# Antibody mutations against a tail assembly chaperone

Target, a tail assembly chaperone from metagenomes (possibly a single domain of it): MRKIKIEKWKSKVPKYDEGKIVGTEDKDEDLLIAFNVLIANKKPEEMPRGLDKFRTFGRLSKAFEKADETGFLELEEADYKFLKDSIEKDVPASWGMNANIMKAMEEFLDAKAEE

Starting antibody Fv (each chain numbered sequentially; H: marks heavy, L: light, and unprefixed residues are the target's): VH: QVQLVQSGAEVKKPGSSVKVSCKASGGTFSSYALSWVRQAPGQGLEWMGWIVTLDGKTNYAQKFQGRVIITADESSNTAYMELNSLKSEDTAVYYCAKVPGIYTGDFYIDLTLNLDIWGQGTMVTVSS VL: DIVLTQTPLSLPVSLGDQASISCRSSQSLLYRFFKNYLHWYLQKPGQSPKLLIYKVSDRASGVPDRFSGSGSGTDFTLKISRVEAEDLGVYFCSQVGYLATITFGAGTKLELK

Here is the predicted structure of the unmutated complex.
């Protein structure tokens, strides 16, 4: 079981009107959103198959909902490894321009197993 | 087809400031990541900093922190680099250069962080 | 601070020769989730630099397949299988580090014997 503190930060994102950027707006972001982006961009063959997919994402969904409430993401070792592998293999280089994302990912990778 | 066109050569005195412009055409300026790189005569390349045009976020090389200001003006599709407290060793060609793709937020995917489109360069000469 | 050391600083060749240029990093470019962001540029006299190779081995658009890149960690190589006249100029390696900071090597001048 690993326990990761989830901290939010403010980001400016584009505001669109008729397909054009007309300004920016503030958005609360955190590591949970980053994981959802990484998962959404996985190819089907990179995903768990069959019942393993449903069980994994069922556990992740519950853990993310609890983290929104408590501020802590609690993961079984298999789920921690799944997300760790996603960070190590799939992070876009452009995320390196954001100190908040970098700090959050480093803290996730440094999380220790609890007894 | 994106192009970067820079302002003309400048001659400056020590202690003064210079502001070099970099006008973009052929793309969506509001979502660029741009770097400034200089090259002293007969020398190599030296990175100064980058800007994300969407929100004006910057990062500067430590050597230039406190002397360089990089800005962007979306209304004119132009980025600027201002270097203050000029010295003779600041004599160089100054380039603006674009990271491939577009930056539309913290989670935009697939920028390789190389510099694929370069302006023509601006010679800044600092002499007494 | 990462230092990129290029060797040789000058590489005299005849047209048709194979050329090999080395770039060595003072620190490993293998960091957790930013691995081997090493790029190569060519600057011809009087011109702006031009991207040749990104991420060690990927050729930029329009770059001929006689250019190839390789390496990992600290040691990187650019090879030209058969040098042509348009290949002459100064070659720079570059790395991209934490928060997209950039470092360049000092350059290798490819020139005729």
């Amino acid at each position: 079981m690993r326990k990761i503190k989830i901290e939010k930060w403010k980001s400016k994102v584009p505001k669109y009107d008729e397909g054009k950027i007309v300004g920016t707006e503030d958005k609360d972001e955190d590591l949970l959103i980053a994981f959802n982006v990484l998962i959404a961009n996985k190819k089907p063959e990179e995903m768990p198959r069959g019942l393993d997919k449903f069980r994994t994402f069922g556990r992740l969904s519950k853990a993310f909902e609890k983290a929104d409430e408590t501020g802590f993401l609690e993961l079984e070792e298999a789920d921690y490894k799944f997300l760790k592998d996603s960070i190590e293999k799939d992070v876009p280089a452009s995320w390196g321009m954001n100190a908040n994302i970098m700090k959050a990912m480093e803290e996730f990778l440094d999380a220790k197993a609890e007894e | 087809q994106v192009q970067l066109v820079q302002s003309g050569a400048e001659v400056k005195k020590p202690g003064s400031s210079v502001k070099v412009s970099c006008k973009a055409s052929g793309g969506t300026f509001s979502s660029y990541a741009l770097s400034w790189v200089r090259q002293a005569p007969g020398q190599g390349l030296e990175w100064m900093g980058w800007i994300v045009t969407l929100d004006g976020k910057t990062n500067y090389a430590q050597k230039f922190q406190g002397r360089v200001i990089i800005t962007a003006d979306e209304s004119s599709n132009t980025a600027y680099m201002e270097l203050n407290s000029l010295k003779s060793e600041d004599t160089a060609v100054y380039y603006c250069a674009k990271v491939p793709g577009i930056y539309t937020g913290d989670f935009y995917i697939d920028l390789t962080l190389n510099l694929d489109i370069w302006g023509q360069g601006t010679m800044v000469t600092v002499s007494s | 601070d990462i230092v990129l050391t290029q060797t040789p600083l000058s590489l005299p060749v005849s047209l048709g020769d194979q050329a090999s240029i080395s770039c060595r990093s003072s620190q490993s470019l293998l960091y957790r989730f930013f691995k081997n962001y090493l790029h190569w540029y060519l600057q011809k006299p009087g011109q702006s630099p031009k991207l040749l190779i990104y991420k060690v081995s990927d050729r930029a658009s329009g770059v001929p397949d006689r250019f190839s890149g390789s390496g990992s960690g600290t040691d990187f190589t650019l090879k030209i299988s058969r040098v042509e006249a348009e290949d002459l100029g100064v070659y720079f390696c570059s790395q991209v580090g934490y928060l997209a900071t950039i470092t360049f090597g000092a350059g290798t001048k490819l020139e005729l014997k």

All structures and binding outcomes here are computed predictions, and none is an experimental measurement.

## CDR-H3 and its neighbours

Candidate 1: How does the starting design respond to H:F107G and H:L113A in CDR-H3, with L:Y98M in CDR-L3?

Result: It is predicted to bind much more weakly and cannot be placed reliably on the target. In the starting design, H:Phe107 sits among Glu29, Ile33, Ala34, Val37, Trp95 and Ile101, a largely hydrophobic pocket. H:Leu113 touches Ala93 and Met97, and L:Tyr98 touches Met102. Lost packing is a likely cause, though no one mutation can be singled out.

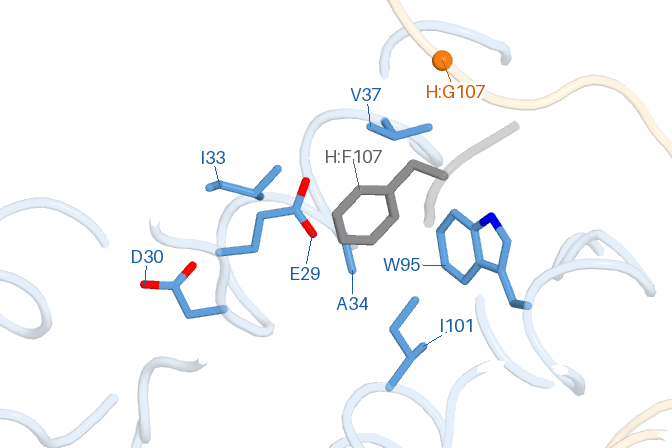
H:F107G overlaid on the earlier pose near Ile33, Val37 and Trp95, with the old side chain gray, the new orange and target residues blue. Only one of the repeated predictions is pictured each time, with dashes for its possible hydrogen bonds; the text counts only contacts that most of the models share.

Candidate 2: What does H:Y103F do in CDR-H3?

Result: The modelled interaction gets stronger, making this the current lead. H:Tyr103 has no consistent target contact, whereas phenylalanine rests against Met97, and H:Leu113 additionally reaches Ser94. Removing the hydroxyl probably lets the ring settle beside the nonpolar methionine.

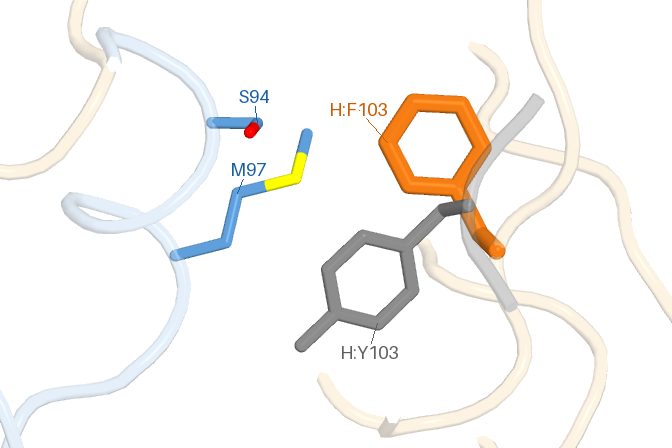
H:Y103F with Ser94 and Met97.

Candidate 3: What follows from H:D55L in CDR-H2, together with H:L113F and L:Y98H?

Result: The candidate badly underperforms the current lead in silico, and its placement is uncertain. In the lead, H:Asp55 touches Lys12, H:Leu113 lies against Ala93, Ser94 and Met97, and L:Tyr98 hydrogen-bonds to Glu106. Phenylalanine may crowd its site or histidine may fall short of Glu106, but the effects cannot be separated.

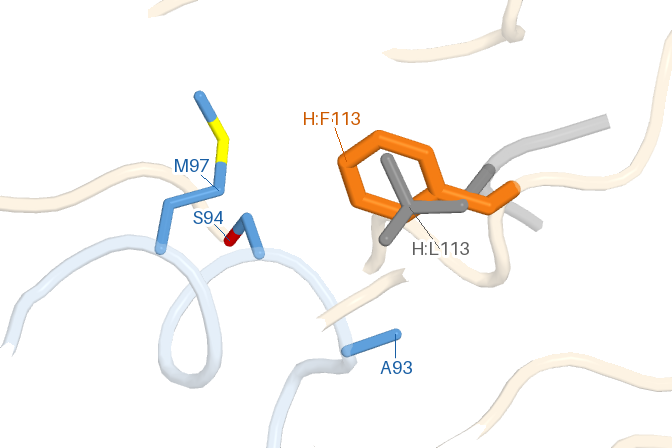
H:L113F with Ala93, Ser94 and Met97.

Candidate 4: How do H:F107D and H:Y108H fare alongside L:R32Y in CDR-L1?

Result: Predicted binding is far weaker, with no dependable pose. Aspartate would bring a negative charge into the hydrophobic pocket beside Glu29, and tyrosine cannot keep L:Arg32's salt bridge with Asp110. Either could be costly. H:Tyr108 bonds to Trp95 through backbone, which histidine could in principle preserve.

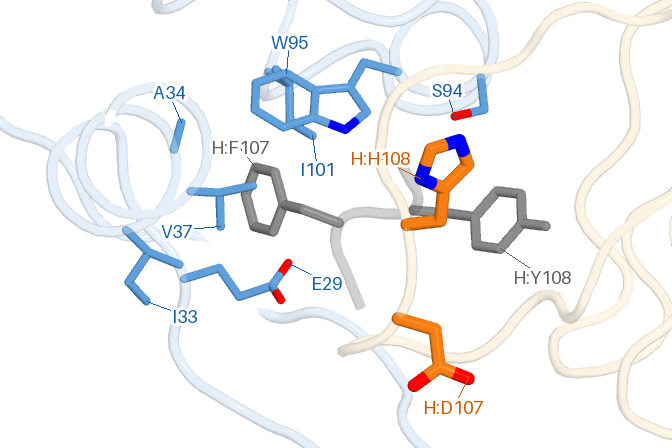
H:F107D and H:Y108H overlaid on the earlier pose near Glu29, Val37 and Trp95.

Candidate 5: What happens with H:L54T in CDR-H2, plus H:F107V and L:Y98R?

Result: The modelled interaction gets much weaker, and no binding mode is clear. Threonine offers less nonpolar surface than H:Leu54, which covers Val13, Pro14 and Thr24 on the target's strands. Valine would fill less of the pocket, and arginine removes the ring beside Met102. Any of these may contribute.

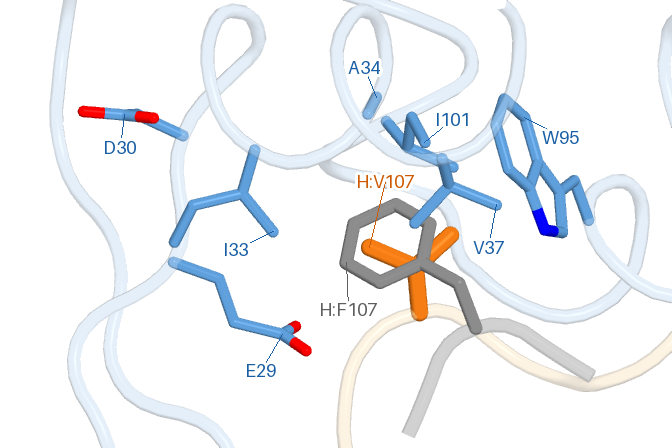
H:F107V with Ile33, Val37, Trp95 and Ile101.

## CDR-L3, CDR-L1 and the heavy-chain loops

Candidate 6: What is the effect of L:A100W alone, in CDR-L3?

Result: This mutant is predicted to bind far more weakly, without a trustworthy pose. The methyl group of L:Ala100 sits against Met97, and the large indole probably cannot fit there.

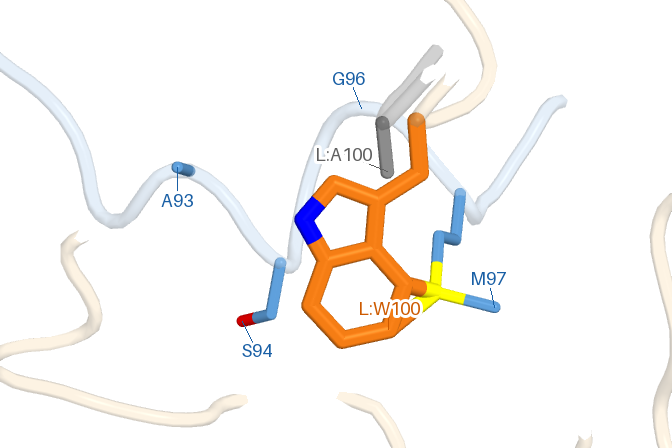
L:A100W with Ala93, Gly96 and Met97.

Candidate 7: How does the current lead take H:D55Q, H:F107L and L:F33L?

Result: The combination underperforms by a wide margin in silico, leaving the complex poorly defined. L:Phe33 in CDR-L1 normally contacts Ile87, Val91, Met102, Met105, Glu106 and Leu109. Leucine keeps both phenylalanine sites hydrophobic but may fill them less well. The share due to H:Gln55, which replaces the aspartate beside Lys12, is unknown.

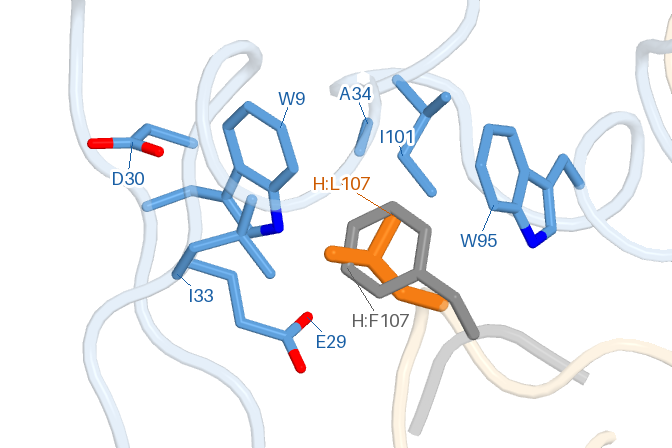
H:F107L with Trp9, Ile33, Trp95 and Ile101.

Candidate 8: What comes of H:V52I in CDR-H2, H:I109P in CDR-H3 and L:F34G in CDR-L1?

Result: The design is predicted to bind much more tightly and becomes the current lead, retaining H:Y103F. H:Ile52 rests on Met97, which valine only grazes. H:Pro109 trades isoleucine's contacts with Val37 and Asn41 for a backbone hydrogen bond to Ser94.

L:Gly34 gives up the ring's contacts with Ala93 and Met102 but bonds to Glu88, backbone to backbone. Next door, L:Lys35 gains a similar bond to Val91 and touches Asp90, while L:Tyr37 leaves Ala93. Glycine may let CDR-L1 approach more closely and proline may steady CDR-H3, but the credit belongs to the three mutations as a set.

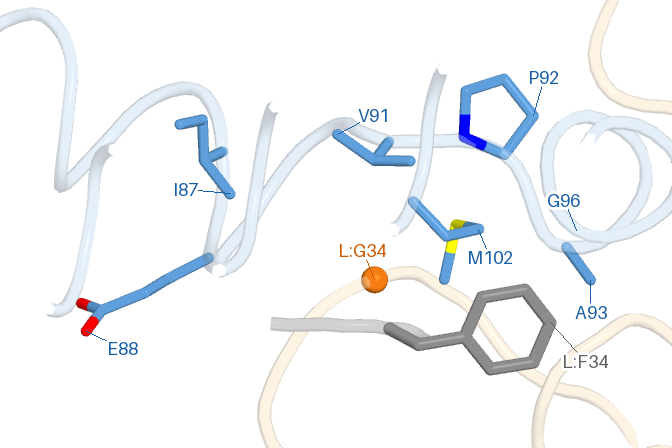
L:F34G with Glu88, Val91, Ala93 and Met102.

Candidate 9: What does L:A100W do in this new background?

Result: Once more the modelled interaction gets far weaker, and the pose is unreliable. L:Ala100 now touches both Gly96 and Met97, so the site apparently still has no room for tryptophan.

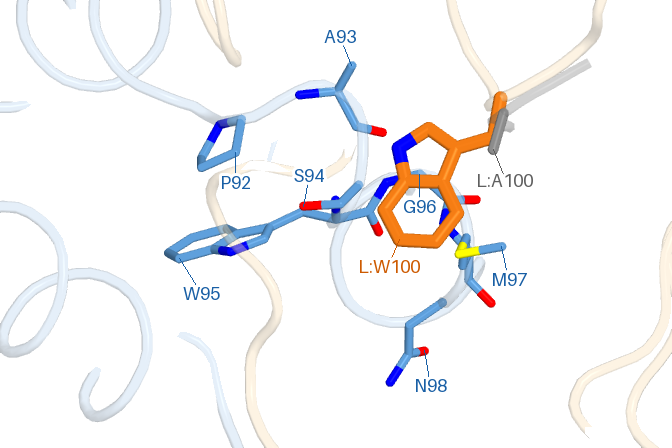
L:A100W overlaid on the earlier pose near Gly96 and Met97.

## CDR-H2, CDR-L3 and CDR-H3

Candidate 10: How does H:D55Y compare with the current lead?

Result: Predicted binding is essentially unchanged, and the lead keeps aspartate. H:Asp55 touches only Lys12. Tyrosine also reaches Val13 and Thr24 and hydrogen-bonds to the Lys12 backbone. These additions may merely offset the loss of a negative charge near lysine.

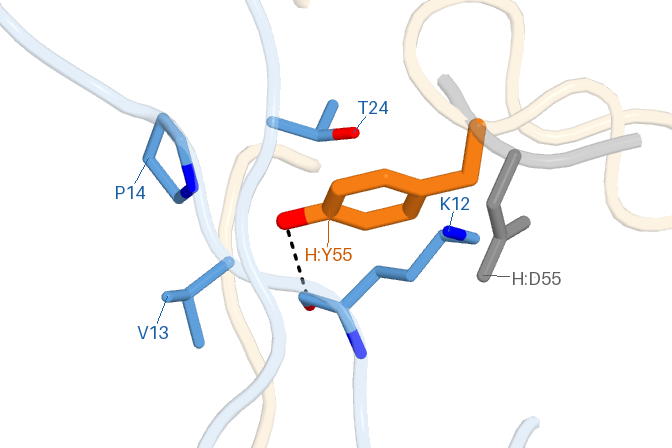
H:D55Y with Lys12, Val13 and Thr24.

Candidate 11: What about L:L99Y in CDR-L3?

Result: It performs on a par with the current lead in silico and is not carried forward. Tyrosine keeps leucine's contacts with Ala99 and Met102 and adds a hydrogen bond to Glu106. However, L:Tyr31 loses touch with that glutamate, so one contact may simply replace another.

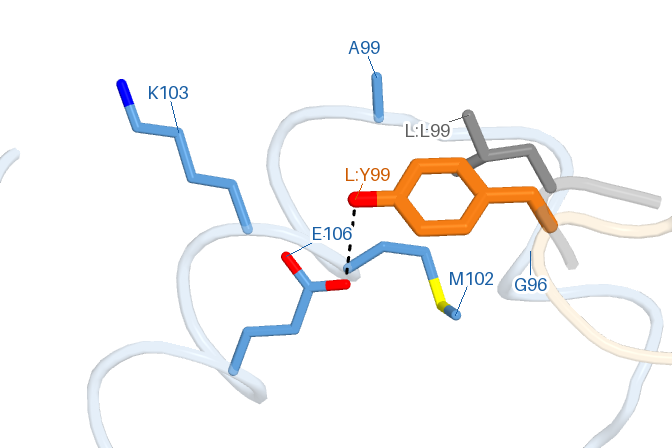
L:L99Y with Ala99, Met102 and Glu106.

Candidate 12: What does L:Y98N change?

Result: The mutant is predicted to bind more weakly. L:Tyr98 lies against Met102 and hydrogen-bonds to Glu106, while the shorter asparagine hardly reaches either. Despite new contacts with Pro92 and Ala93, others disappear, including H:Lys57's bond to the Met97 backbone. Tyrosine's length and ring seem to suit this helix face.

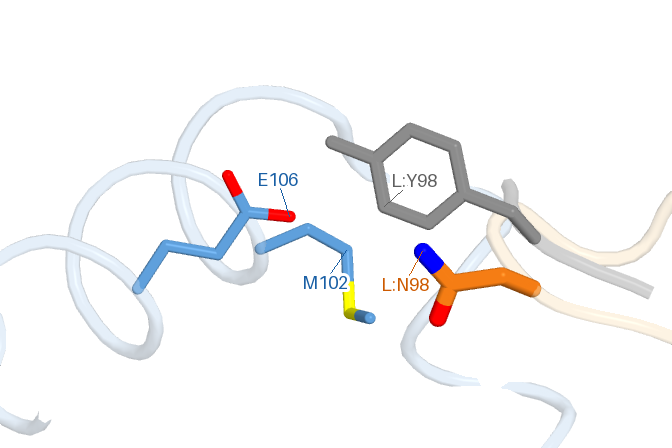
L:Y98N with Met102 and Glu106.

Candidate 13: How do H:D106S, H:F107Y and L:A100W behave together?

Result: They underperform severely in silico, with no settled pose. Serine relieves H:Asp106's like-charge approach to Glu29 but risks its hydrogen bonds to Ser11 and Asn98. Tyrosine adds a hydroxyl to the hydrophobic pocket. Because L:A100W alone causes a similar drop, neither heavy-chain mutation can be judged.

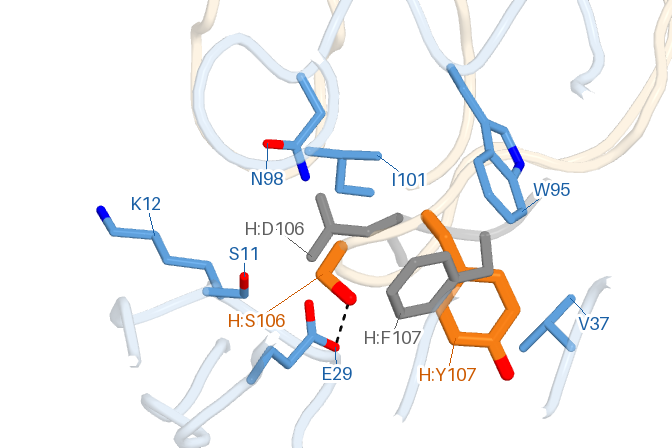
H:F107Y and H:D106S with Ser11, Glu29, Trp95 and Asn98.

Candidate 14: What is the effect of H:D55P?

Result: The modelled interaction gets weaker. Proline still touches Lys12, and H:Leu54 gains Ile21, so the contacts do not explain the decline. Since uncharged tyrosine is tolerated here, proline's backbone constraint is a likelier cause than charge loss alone.

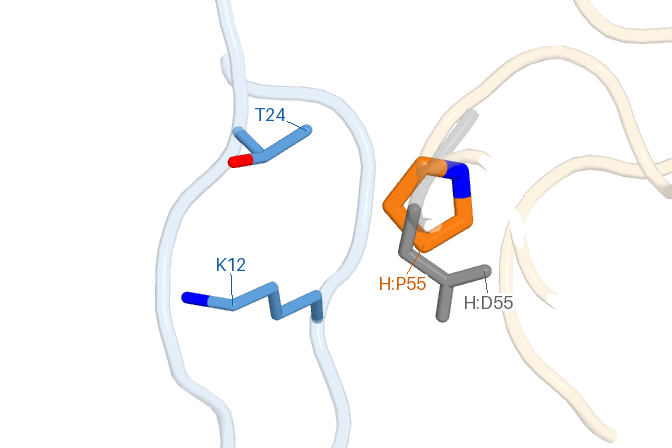
H:D55P with Lys12 and Thr24.

## CDR-L1, CDR-H3 and CDR-L3

Candidate 15: What happens when H:P109V joins L:Y31M and L:R32L?

Result: The design is predicted to bind much more weakly. H:Val109 keeps the backbone bond to Ser94, but L:Tyr31's contact with Glu106 and L:Arg32's salt bridge with Asp110 vanish. Both replacements only brush Glu88, and H:Lys57 loses its bond to Met97. Nonpolar side chains probably suit this acidic patch poorly, although losing proline may also matter.

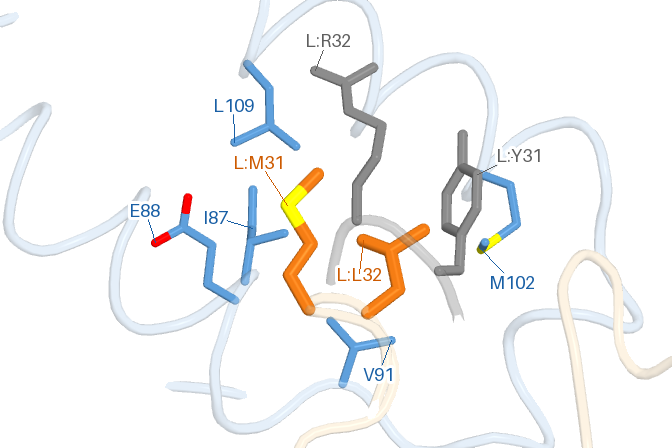
L:R32L and L:Y31M near Ile87, Glu88 and Leu109, with the earlier binder overlaid on the new pose.

Candidate 16: How does L:A100Y fare?

Result: It falls far below the current lead in silico and cannot be positioned with confidence. Like tryptophan, tyrosine is probably too bulky for alanine's place against Gly96 and Met97.

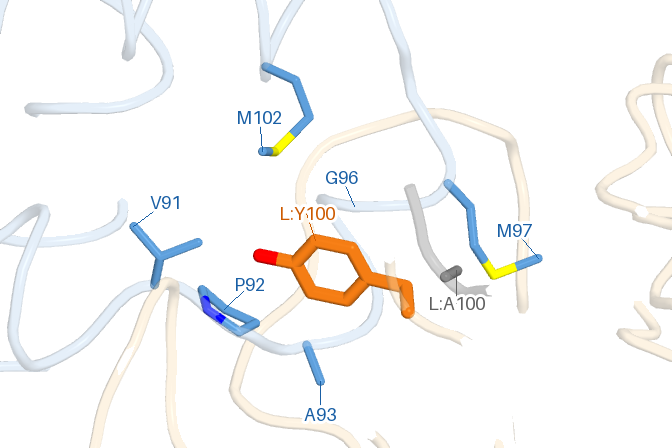
L:A100Y with Ala93, Gly96 and Met97.

Candidate 17: What does L:A100N do?

Result: Predicted binding is much weaker, and the pose is again uncertain. Asparagine is only modestly larger than alanine, which suggests very little spare room beside Gly96 and Met97. Burying its polar amide may add to the cost.

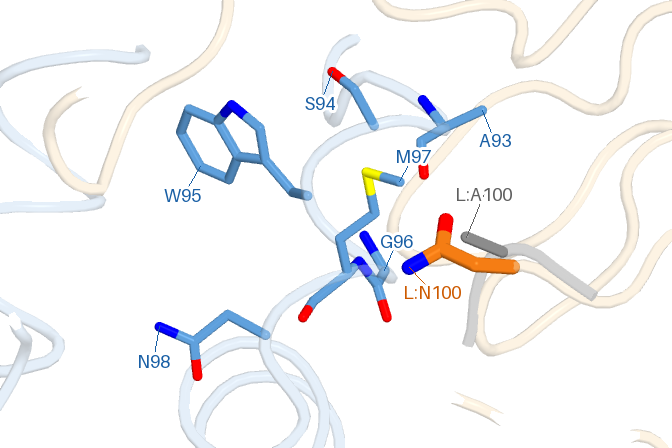
L:A100N overlaid on the earlier pose near Gly96, Met97 and Asn98.

## What this target wants from a binder

The best design is candidate 8, carrying H:V52I, H:Y103F, H:I109P and L:F34G. It has a confidently modelled interface and is predicted to bind much more tightly than the starting antibody.

Final sequence: VH: QVQLVQSGAEVKKPGSSVKVSCKASGGTFSSYALSWVRQAPGQGLEWMGWIITLDGKTNYAQKFQGRVIITADESSNTAYMELNSLKSEDTAVYYCAKVPGIFTGDFYPDLTLNLDIWGQGTMVTVSS VL: DIVLTQTPLSLPVSLGDQASISCRSSQSLLYRFGKNYLHWYLQKPGQSPKLLIYKVSDRASGVPDRFSGSGSGTDFTLKISRVEAEDLGVYFCSQVGYLATITFGAGTKLELK

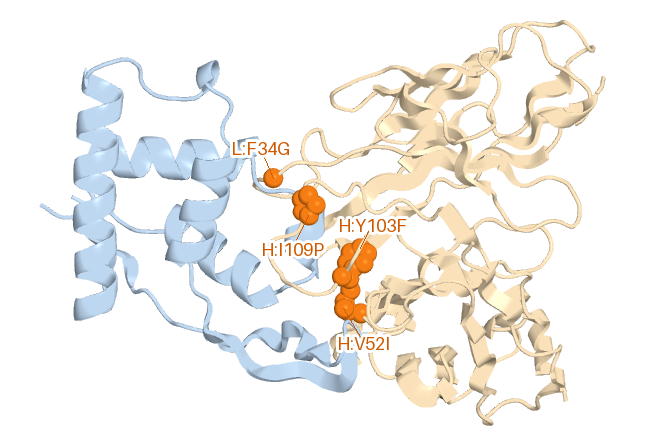
The final complex, with the target pale blue, the binder pale orange and side chains that differ from the start as orange spheres.

The predictions favor nonpolar side chains around Met97, supplied by H:Trp50, H:Ile52, H:Phe103 and H:Leu113, with a small alanine at L:100. They also favor keeping H:Phe107 in the pocket near Ile33 and Trp95, and L:Phe33 against Ile87, Met102 and Leu109, although neither ring is ever mutated alone.

Along the helix bearing Glu106 and Asp110, the favored partners are L:Tyr98 for packing and hydrogen bonding and, less certainly, L:Tyr31 and the positively charged L:Arg32. The favored combination of H:Ile52, H:Pro109 and L:Gly34 comes with backbone bonds to Glu88, Val91 and Ser94.

The predictions argue against enlarging L:Ala100, shortening L:Tyr98 to asparagine or placing proline at H:55. Tyrosine is tolerated at H:55 and L:99, but its extra contacts bring no predicted gain.